# A nanobody against a bacterial pyrophosphokinase

The target was bacterial 2-amino-4-hydroxy-6-hydroxymethyldihydropteridine pyrophosphokinase.

Target sequence: MLYSNPKLSIIRTKYFPTTFRDHGLAHRAIIGMGGNVGDVASRFERVICYLQRAGRLRVLQTAPLLKNPPFGFLDQPDFLNTVVLIETDLSPLELIRYLLWVEKRFGRKRTFKNAPRTLDLDIIFYDDLRMKTMRLEVPHPKFHERESVMIPLGYLKDGSR

Starting nanobody, numbered sequentially along the chain: EVQLLESGGGLVQPGGSLRLSCAASGFIFRANSMSWVRQAPGKGPEWVSGIIYNGDKTYYADSVKGRFTISRDNSKNTLYLQMNSLRAEDTAVYYCARTIFPGGSPDPQFLYRGQGTLVTVSS

The predicted pose of the binder on its target:
Amino acid sequence: MLYSNPKLSIIRTKYFPTTFRDHGLAHRAIIGMGGNVGDVASRFERVICYLQRAGRLRVLQTAPLLKNPPFGFLDQPDFLNTVVLIETDLSPLELIRYLLWVEKRFGRKRTFKNAPRTLDLDIIFYDDLRMKTMRLEVPHPKFHERESVMIPLGYLKDGSR
Amino acid sequence: EVQLLESGGGLVQPGGSLRLSCAASGFIFRANSMSWVRQAPGKGPEWVSGIIYNGDKTYYADSVKGRFTISRDNSKNTLYLQMNSLRAEDTAVYYCARTIFPGGSPDPQFLYRGQGTLVTVSS
């Protein structure tokens, strides 16, 4: 398989891409990960370790990292983006609350729209659920329009439970 | 790993119909946008139609609009192209493709395409 965009590159690290064992939790979700502040690749590695140790969800697969130019303010560092497939017993609202808590633990600050980000975690899919509330929309409304999501997403495999 | 297997091609008379199928495996089909691309003998590839991950938006090249219908069944990991009112200029090898942007360009970017299925429209 071949994709060519000279502004984008695939980066492989210890945990990106990888596959972990399935532990049979009730739900599956696809989570987008993004950031462009500091050593993002190292931070993403530590996030995977944290998630697996904390056990509120289990990571099943990760895509490789995608380096891409920022949206909005072009005088900031390039982003690293990826997606991860997880399993969890958390409901959609519990999951988004947990992901927001993880973002804070890894130093996320929001100063303005499209500002540099330490860690950004978004729910792209939750099972086959189609849902829109004030706090959550799944599938994520814009994911299918973005190379930063769609390219890593193509690396996730259709696995058995 | 990733496989896209096109089928349903064949010889058909002008004005006839064919339904192409594309069986997908090795990736999360329901999360990916898809397209059909064709290549006539001696020509470059031509984007035909595209569909977003959930099927809610579809796109067509002007040359096929009103005659072809793209659809998908995410429960069966299958992409379809219903081709009606076929013309000689529709003769080509048709390829199923996983795409980032299904909305069309003359030279679409895609992550993977199948081996193709030949459609011949001839009296």

All structures and binding effects described here were computed, and none should be taken as an experimental measurement.

## CDR2 and CDR3 around target residues 143–147

The first candidate combined Ile52Thr in CDR2 with Phe101Ala in CDR3 and gave a large predicted loss against the starting design, which remained the reference. Ile52 had rested against target His144, and Phe101 against target Glu147. Neither smaller replacement kept a steady contact. Less buried surface was the likely cause, though the cost could not be divided between the mutations.

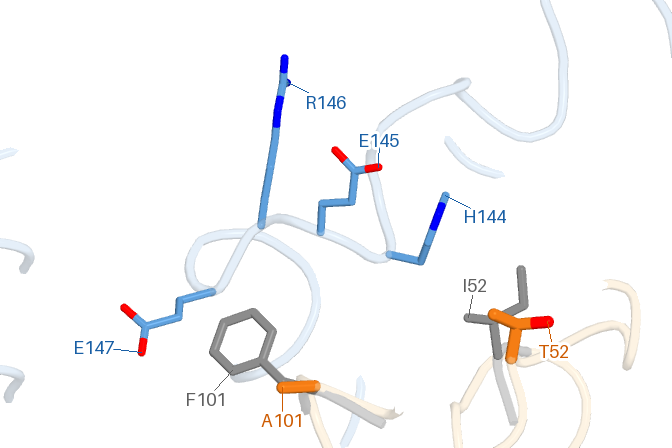
Ile52Thr and Phe101Ala near target His144 to Glu147, with old side chains in gray, new ones in orange and target residues in blue. Each close-up shows one of several predicted models, with close polar atoms joined by dashes; the text follows the consensus of the predictions, so the two can differ.

Tyr53Trp, alone in CDR2, was disfavored by the calculation. Tyrosine and tryptophan both lay against target Phe125, Pro139, Phe143 and His144, so the contacts did not explain the loss. The bulkier indole may have fitted this largely aromatic patch less comfortably.

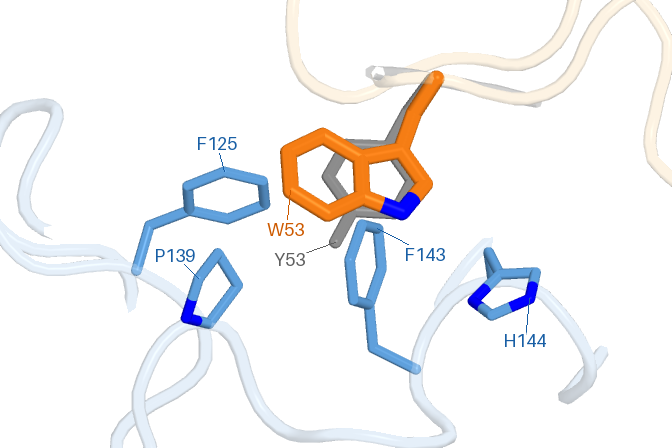
Tyr53Trp beside target Phe125, Pro139, Phe143 and His144.

Pairing Tyr53Trp with Gln109Ile in CDR3 was predicted to be neutral, and the reference stood. Trp53 kept the same neighbors, while Ile109 retained the glutamine's contact with target Tyr3 and also reached Glu147. Among other adjustments, binder Arg98 moved its hydrogen bond from the backbone of target Gly154 to that of Met150. Since Tyr53Trp alone had been unfavorable, Gln109Ile appeared to compensate for it.

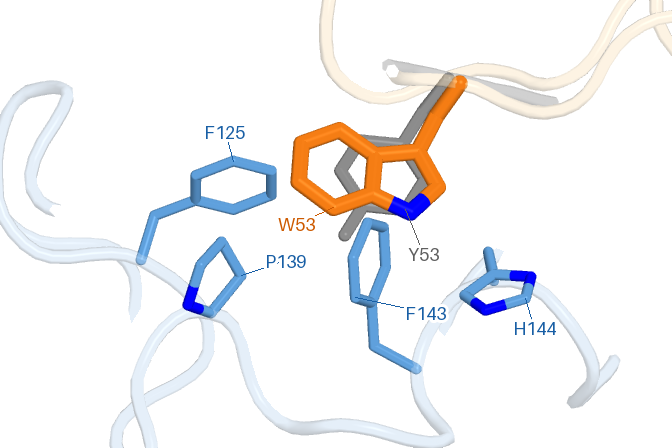
Tyr53Trp in the double mutant, with target Phe125, Pro139, Phe143 and His144.

## The arginines of CDR1 and CDR3

Arg30Ile in CDR1 with Arg98Tyr in CDR3 had a strongly negative predicted effect. Arg30 had formed a salt bridge with target Asp128, hydrogen-bonded to the backbone of Asp127 and leaned on Phe125. The short, uncharged isoleucine only grazed that site. Tyr98 preserved the arginine's packing and hydrogen bond at target Gly154, which pointed to position 30 as the likelier culprit without isolating it.

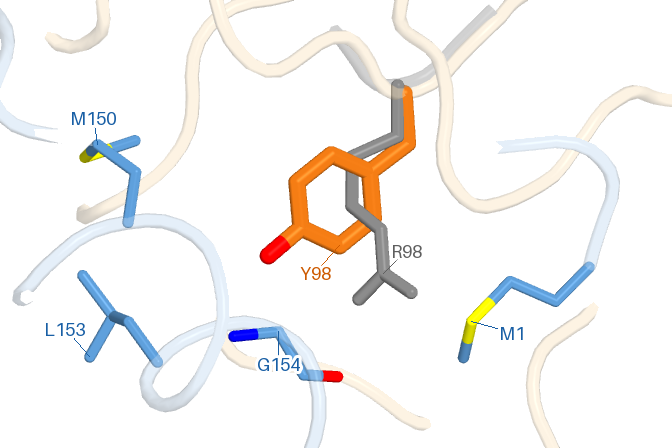
Arg98Tyr near target Met1, Met150, Leu153 and Gly154.

The CDR3 pair Arg98Glu and Phe110Tyr was predicted to be highly deleterious. Glutamate reversed the charge at position 98, could not donate a hydrogen bond to the backbone of target Gly154, and found no steady partner. The nanobody shifted, and Tyr110 packed against target Leu2 and made a main-chain hydrogen bond with Tyr3, residues that Phe110 had only brushed. These additions apparently failed to offset the disruption.

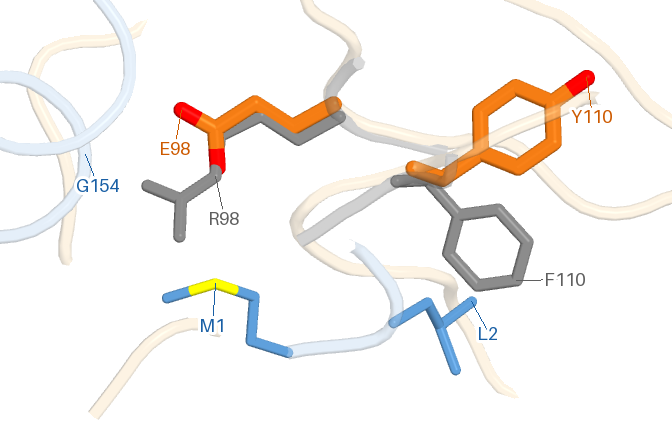
Phe110Tyr and Arg98Glu with target Met1, Leu2 and Gly154.

## CDR1 and the neighboring loops

Asn32Ile in CDR1 with Gln109Lys in CDR3 produced a predicted gain, and this candidate became the reference. Asn32 had sat loosely by target Met150, Leu153 and Gly154, whereas Ile32 settled against Leu153. Lys109 lay on target Tyr3 as the glutamine had. A nonpolar side chain plausibly suited the hydrophobic helix better than an amide, although the lysine may also have contributed.

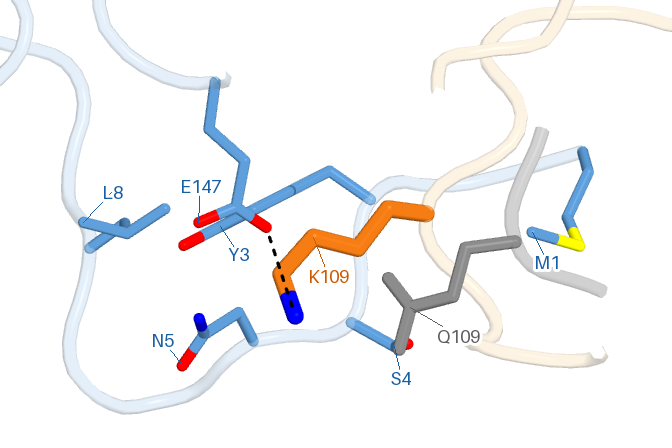
Gln109Lys among target residues including Tyr3, Ser4, Leu8 and Glu147.

On this new background, Tyr53Trp made the nanobody less likely to bind, by the model. The ring again kept target Phe125, Pro139, Phe143 and His144 as partners. The repeated loss suggested a problem of fit that the contacts alone did not reveal.

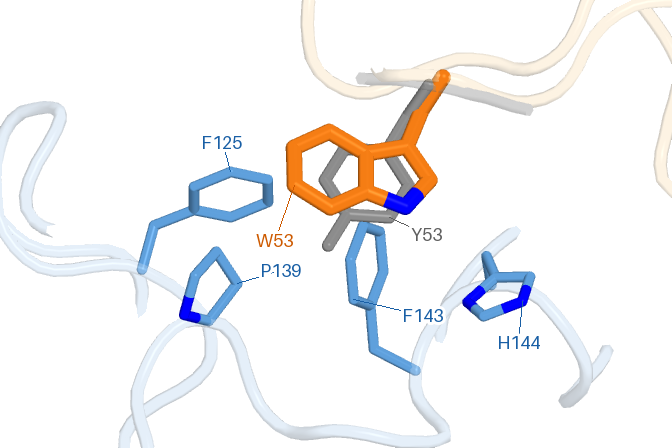
Tyr53Trp on the updated reference, next to target Phe125, Pro139, Phe143 and His144.

Gly26Gln in CDR1 left predicted binding essentially unchanged and was not kept. Like the glycine, glutamine only skimmed target Leu156, Lys157 and Asp158, so the added polar side chain seemed to find nothing useful at this edge.

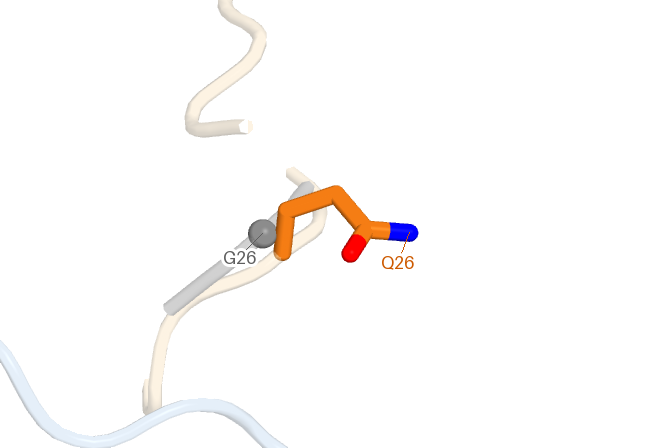
Gly26Gln, with no target residue near enough to be drawn.

## CDR3, the target's N-terminus and the aromatic patch

The calculation was indifferent to Tyr112Ile at the end of CDR3, and the tyrosine stayed. It had made only glancing contact with target Met1, and isoleucine made nothing lasting, which suggested that the interface depended little on this ring.

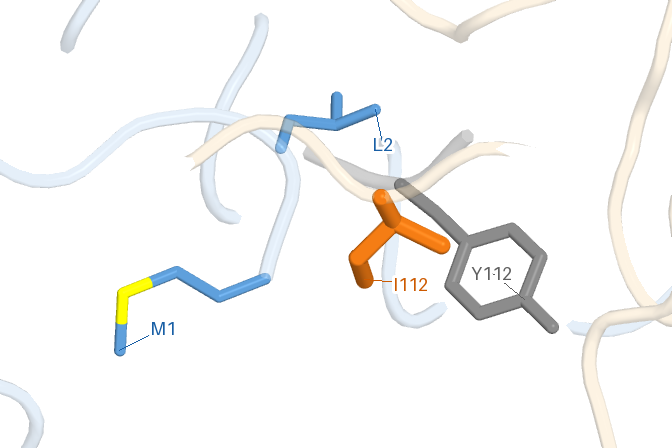
Tyr112Ile near target Met1 and Leu2.

Ser105Thr and Phe110Trp, both in CDR3, were together predicted to be beneficial and entered the reference. Phe110 had scarcely reached target Leu2. In a shifted pose, Trp110 packed against target Ile10 and Ile151 and hydrogen-bonded to Ser4, a combination suited to an indole, with its broad nonpolar face and NH donor. Binder Asp107 also engaged target Tyr3 and Ser4, and binder Lys109 bonded to the backbone of target Leu8. Position 105 went from no steady contact to a light touch on target Leu2, but threonine could have influenced the loop's shape, so credit belonged to the pair.

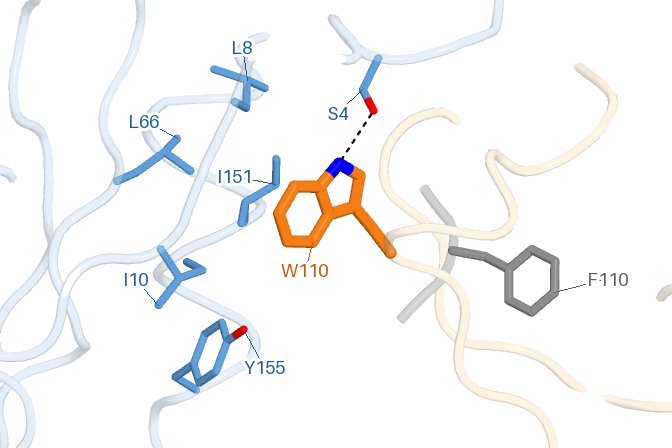
Phe110Trp, with the old binder laid onto the new pose, among target residues including Ser4, Ile10 and Ile151.

Tyr53Leu in CDR2 with Gly104Phe in CDR3 brought a large predicted loss. Tyr53 had nestled against target Phe125, Phe143 and His144, while Gly104 had lightly touched target Leu2. The mutant could not be placed reliably, so its contacts were unknown. Lost aromatic packing and a bulky replacement for a flexible glycine were both plausible causes.

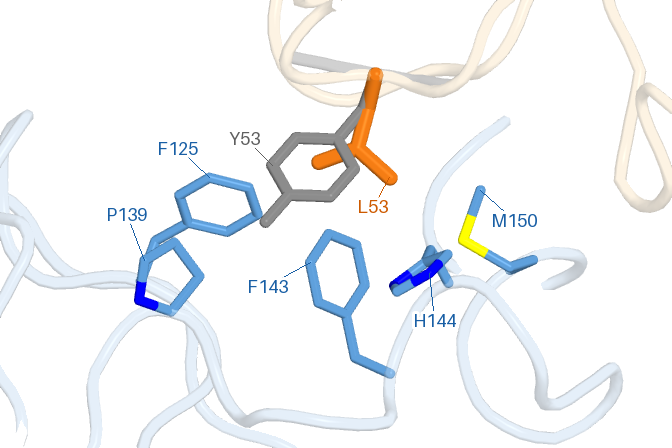
Tyr53Leu, with the variant laid onto the earlier pose, near target Phe125, Pro139, Phe143, His144 and Met150.

Arg98Glu with Phe101Thr, both in CDR3, was heavily disfavored by the calculation. In the reference, Arg98 had bonded to the backbone of target Gly154, and Phe101 had covered target Glu145 and Glu147. Again no trustworthy pose emerged. The result agreed with earlier losses involving these positions, but did not separate their effects.

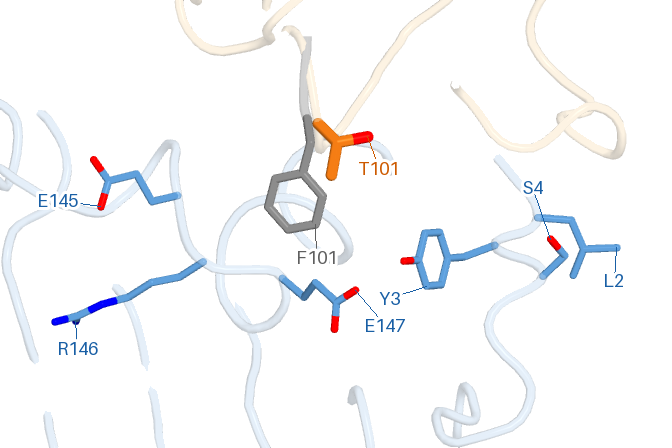
Phe101Thr with target Leu2 to Ser4 and Glu145 to Glu147.

## Along target residues 145–154

Ile32Ser in CDR1 with the CDR3 reversion Trp110Phe was predicted to be neutral, leaving the reference in place. Ser32 gave up the packing on target Leu153 and merely brushed Met150. Phe110 held on to target Ile151 but lost Ile10 and the Ser4 hydrogen bond. Elsewhere, binder Phe101 gained target Arg146, while binder Ile100 lost target Glu147. The thinner contacts did not explain the unchanged outcome, which cautioned against treating Ile32 or Trp110 as essential.

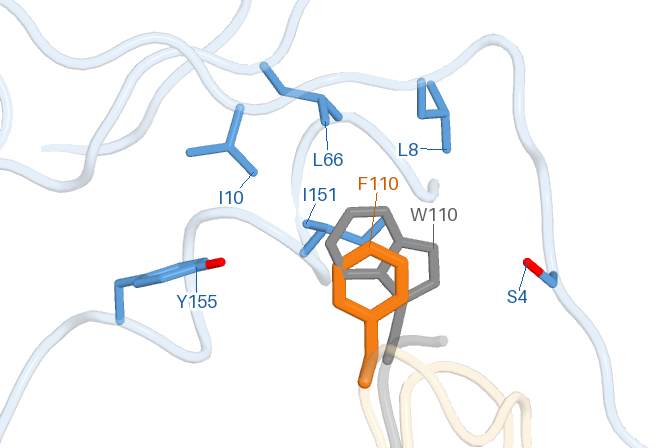
Trp110Phe among target Ser4, Leu8, Ile10, Leu66, Ile151 and Tyr155.

For Phe101Pro in CDR3, the predicted effect was negative. Proline contacted target Tyr3 instead of Glu145 and Glu147, and binder Asp107 lost its own packing on that tyrosine. This single mutation suggested that the phenyl ring was useful, perhaps by covering the glutamates' methylene groups, though proline's constrained backbone could also have disturbed the loop.

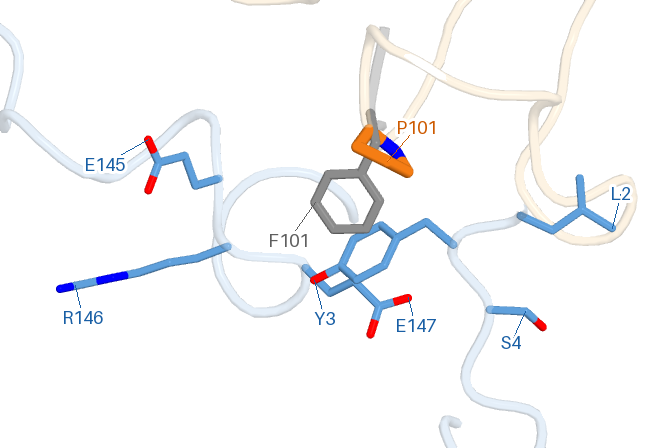
Phe101Pro near target residues including Tyr3, Glu145, Arg146 and Glu147.

Ile32Met in CDR1 was favored by the calculation and became the reference. Isoleucine had packed only against target Leu153, whereas methionine spanned Met150, Leu153 and Gly154. Binder Phe101 also picked up target Arg146. The longer, unbranched side chain probably followed the helix surface more closely, and here the gain could be assigned to one mutation.

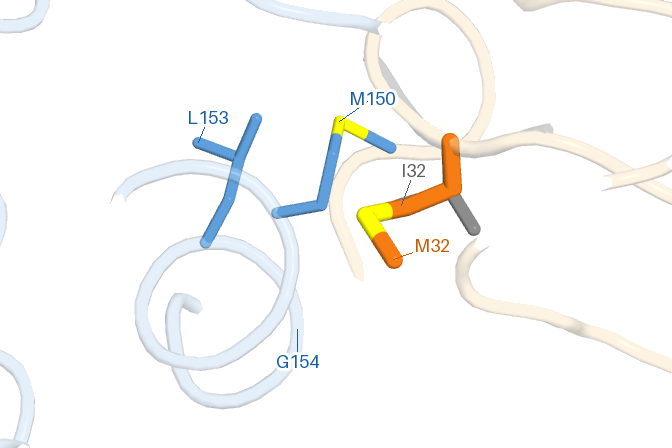
Ile32Met beside target Met150, Leu153 and Gly154.

## The interface as a whole

That last candidate was the best overall. It carried Asn32Met, Ser105Thr, Gln109Lys and Phe110Trp, with a confidently modelled interface and a large predicted gain over the start.

Final sequence: EVQLLESGGGLVQPGGSLRLSCAASGFIFRAMSMSWVRQAPGKGPEWVSGIIYNGDKTYYADSVKGRFTISRDNSKNTLYLQMNSLRAEDTAVYYCARTIFPGGTPDPKWLYRGQGTLVTVSS

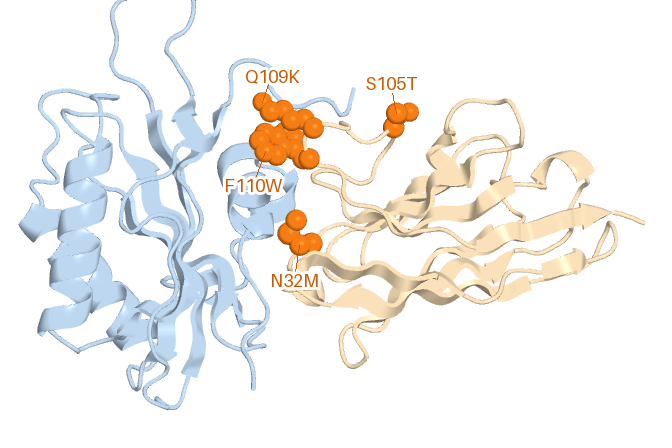
The final complex, with the target in pale blue, the binder in pale orange and side chains that differ from the start as orange spheres.

The predictions favored a binder that covered the target's Met150 to Gly154 stretch with nonpolar side chains: Ala31, Ile100 and a flexible methionine at 32. They also favored tyrosine at 53 against the target's aromatic patch, with Ile52 alongside, and phenylalanine at 101 over target Glu145 to Glu147.

Polar contacts surrounded this packing. Binder Arg30 and Asp56 paired with target Asp128 and Arg130, respectively, while binder Arg98 donated a hydrogen bond to the backbone of target Gly154. Binder residues 107 to 110 engaged the target's N-terminal segment, with either tryptophan or phenylalanine apparently acceptable at 110. Ala31, Asp56, Ile100 and Asp107 were never varied, so their roles rested on the modelled structure alone.

The changes to avoid, by these predictions, were tryptophan alone at 53 and proline at 101. On the weaker evidence of paired mutations, they also included an acid at 98, removal of the arginine at 30, smaller side chains at 52, 53 or 101, and bulk at 104.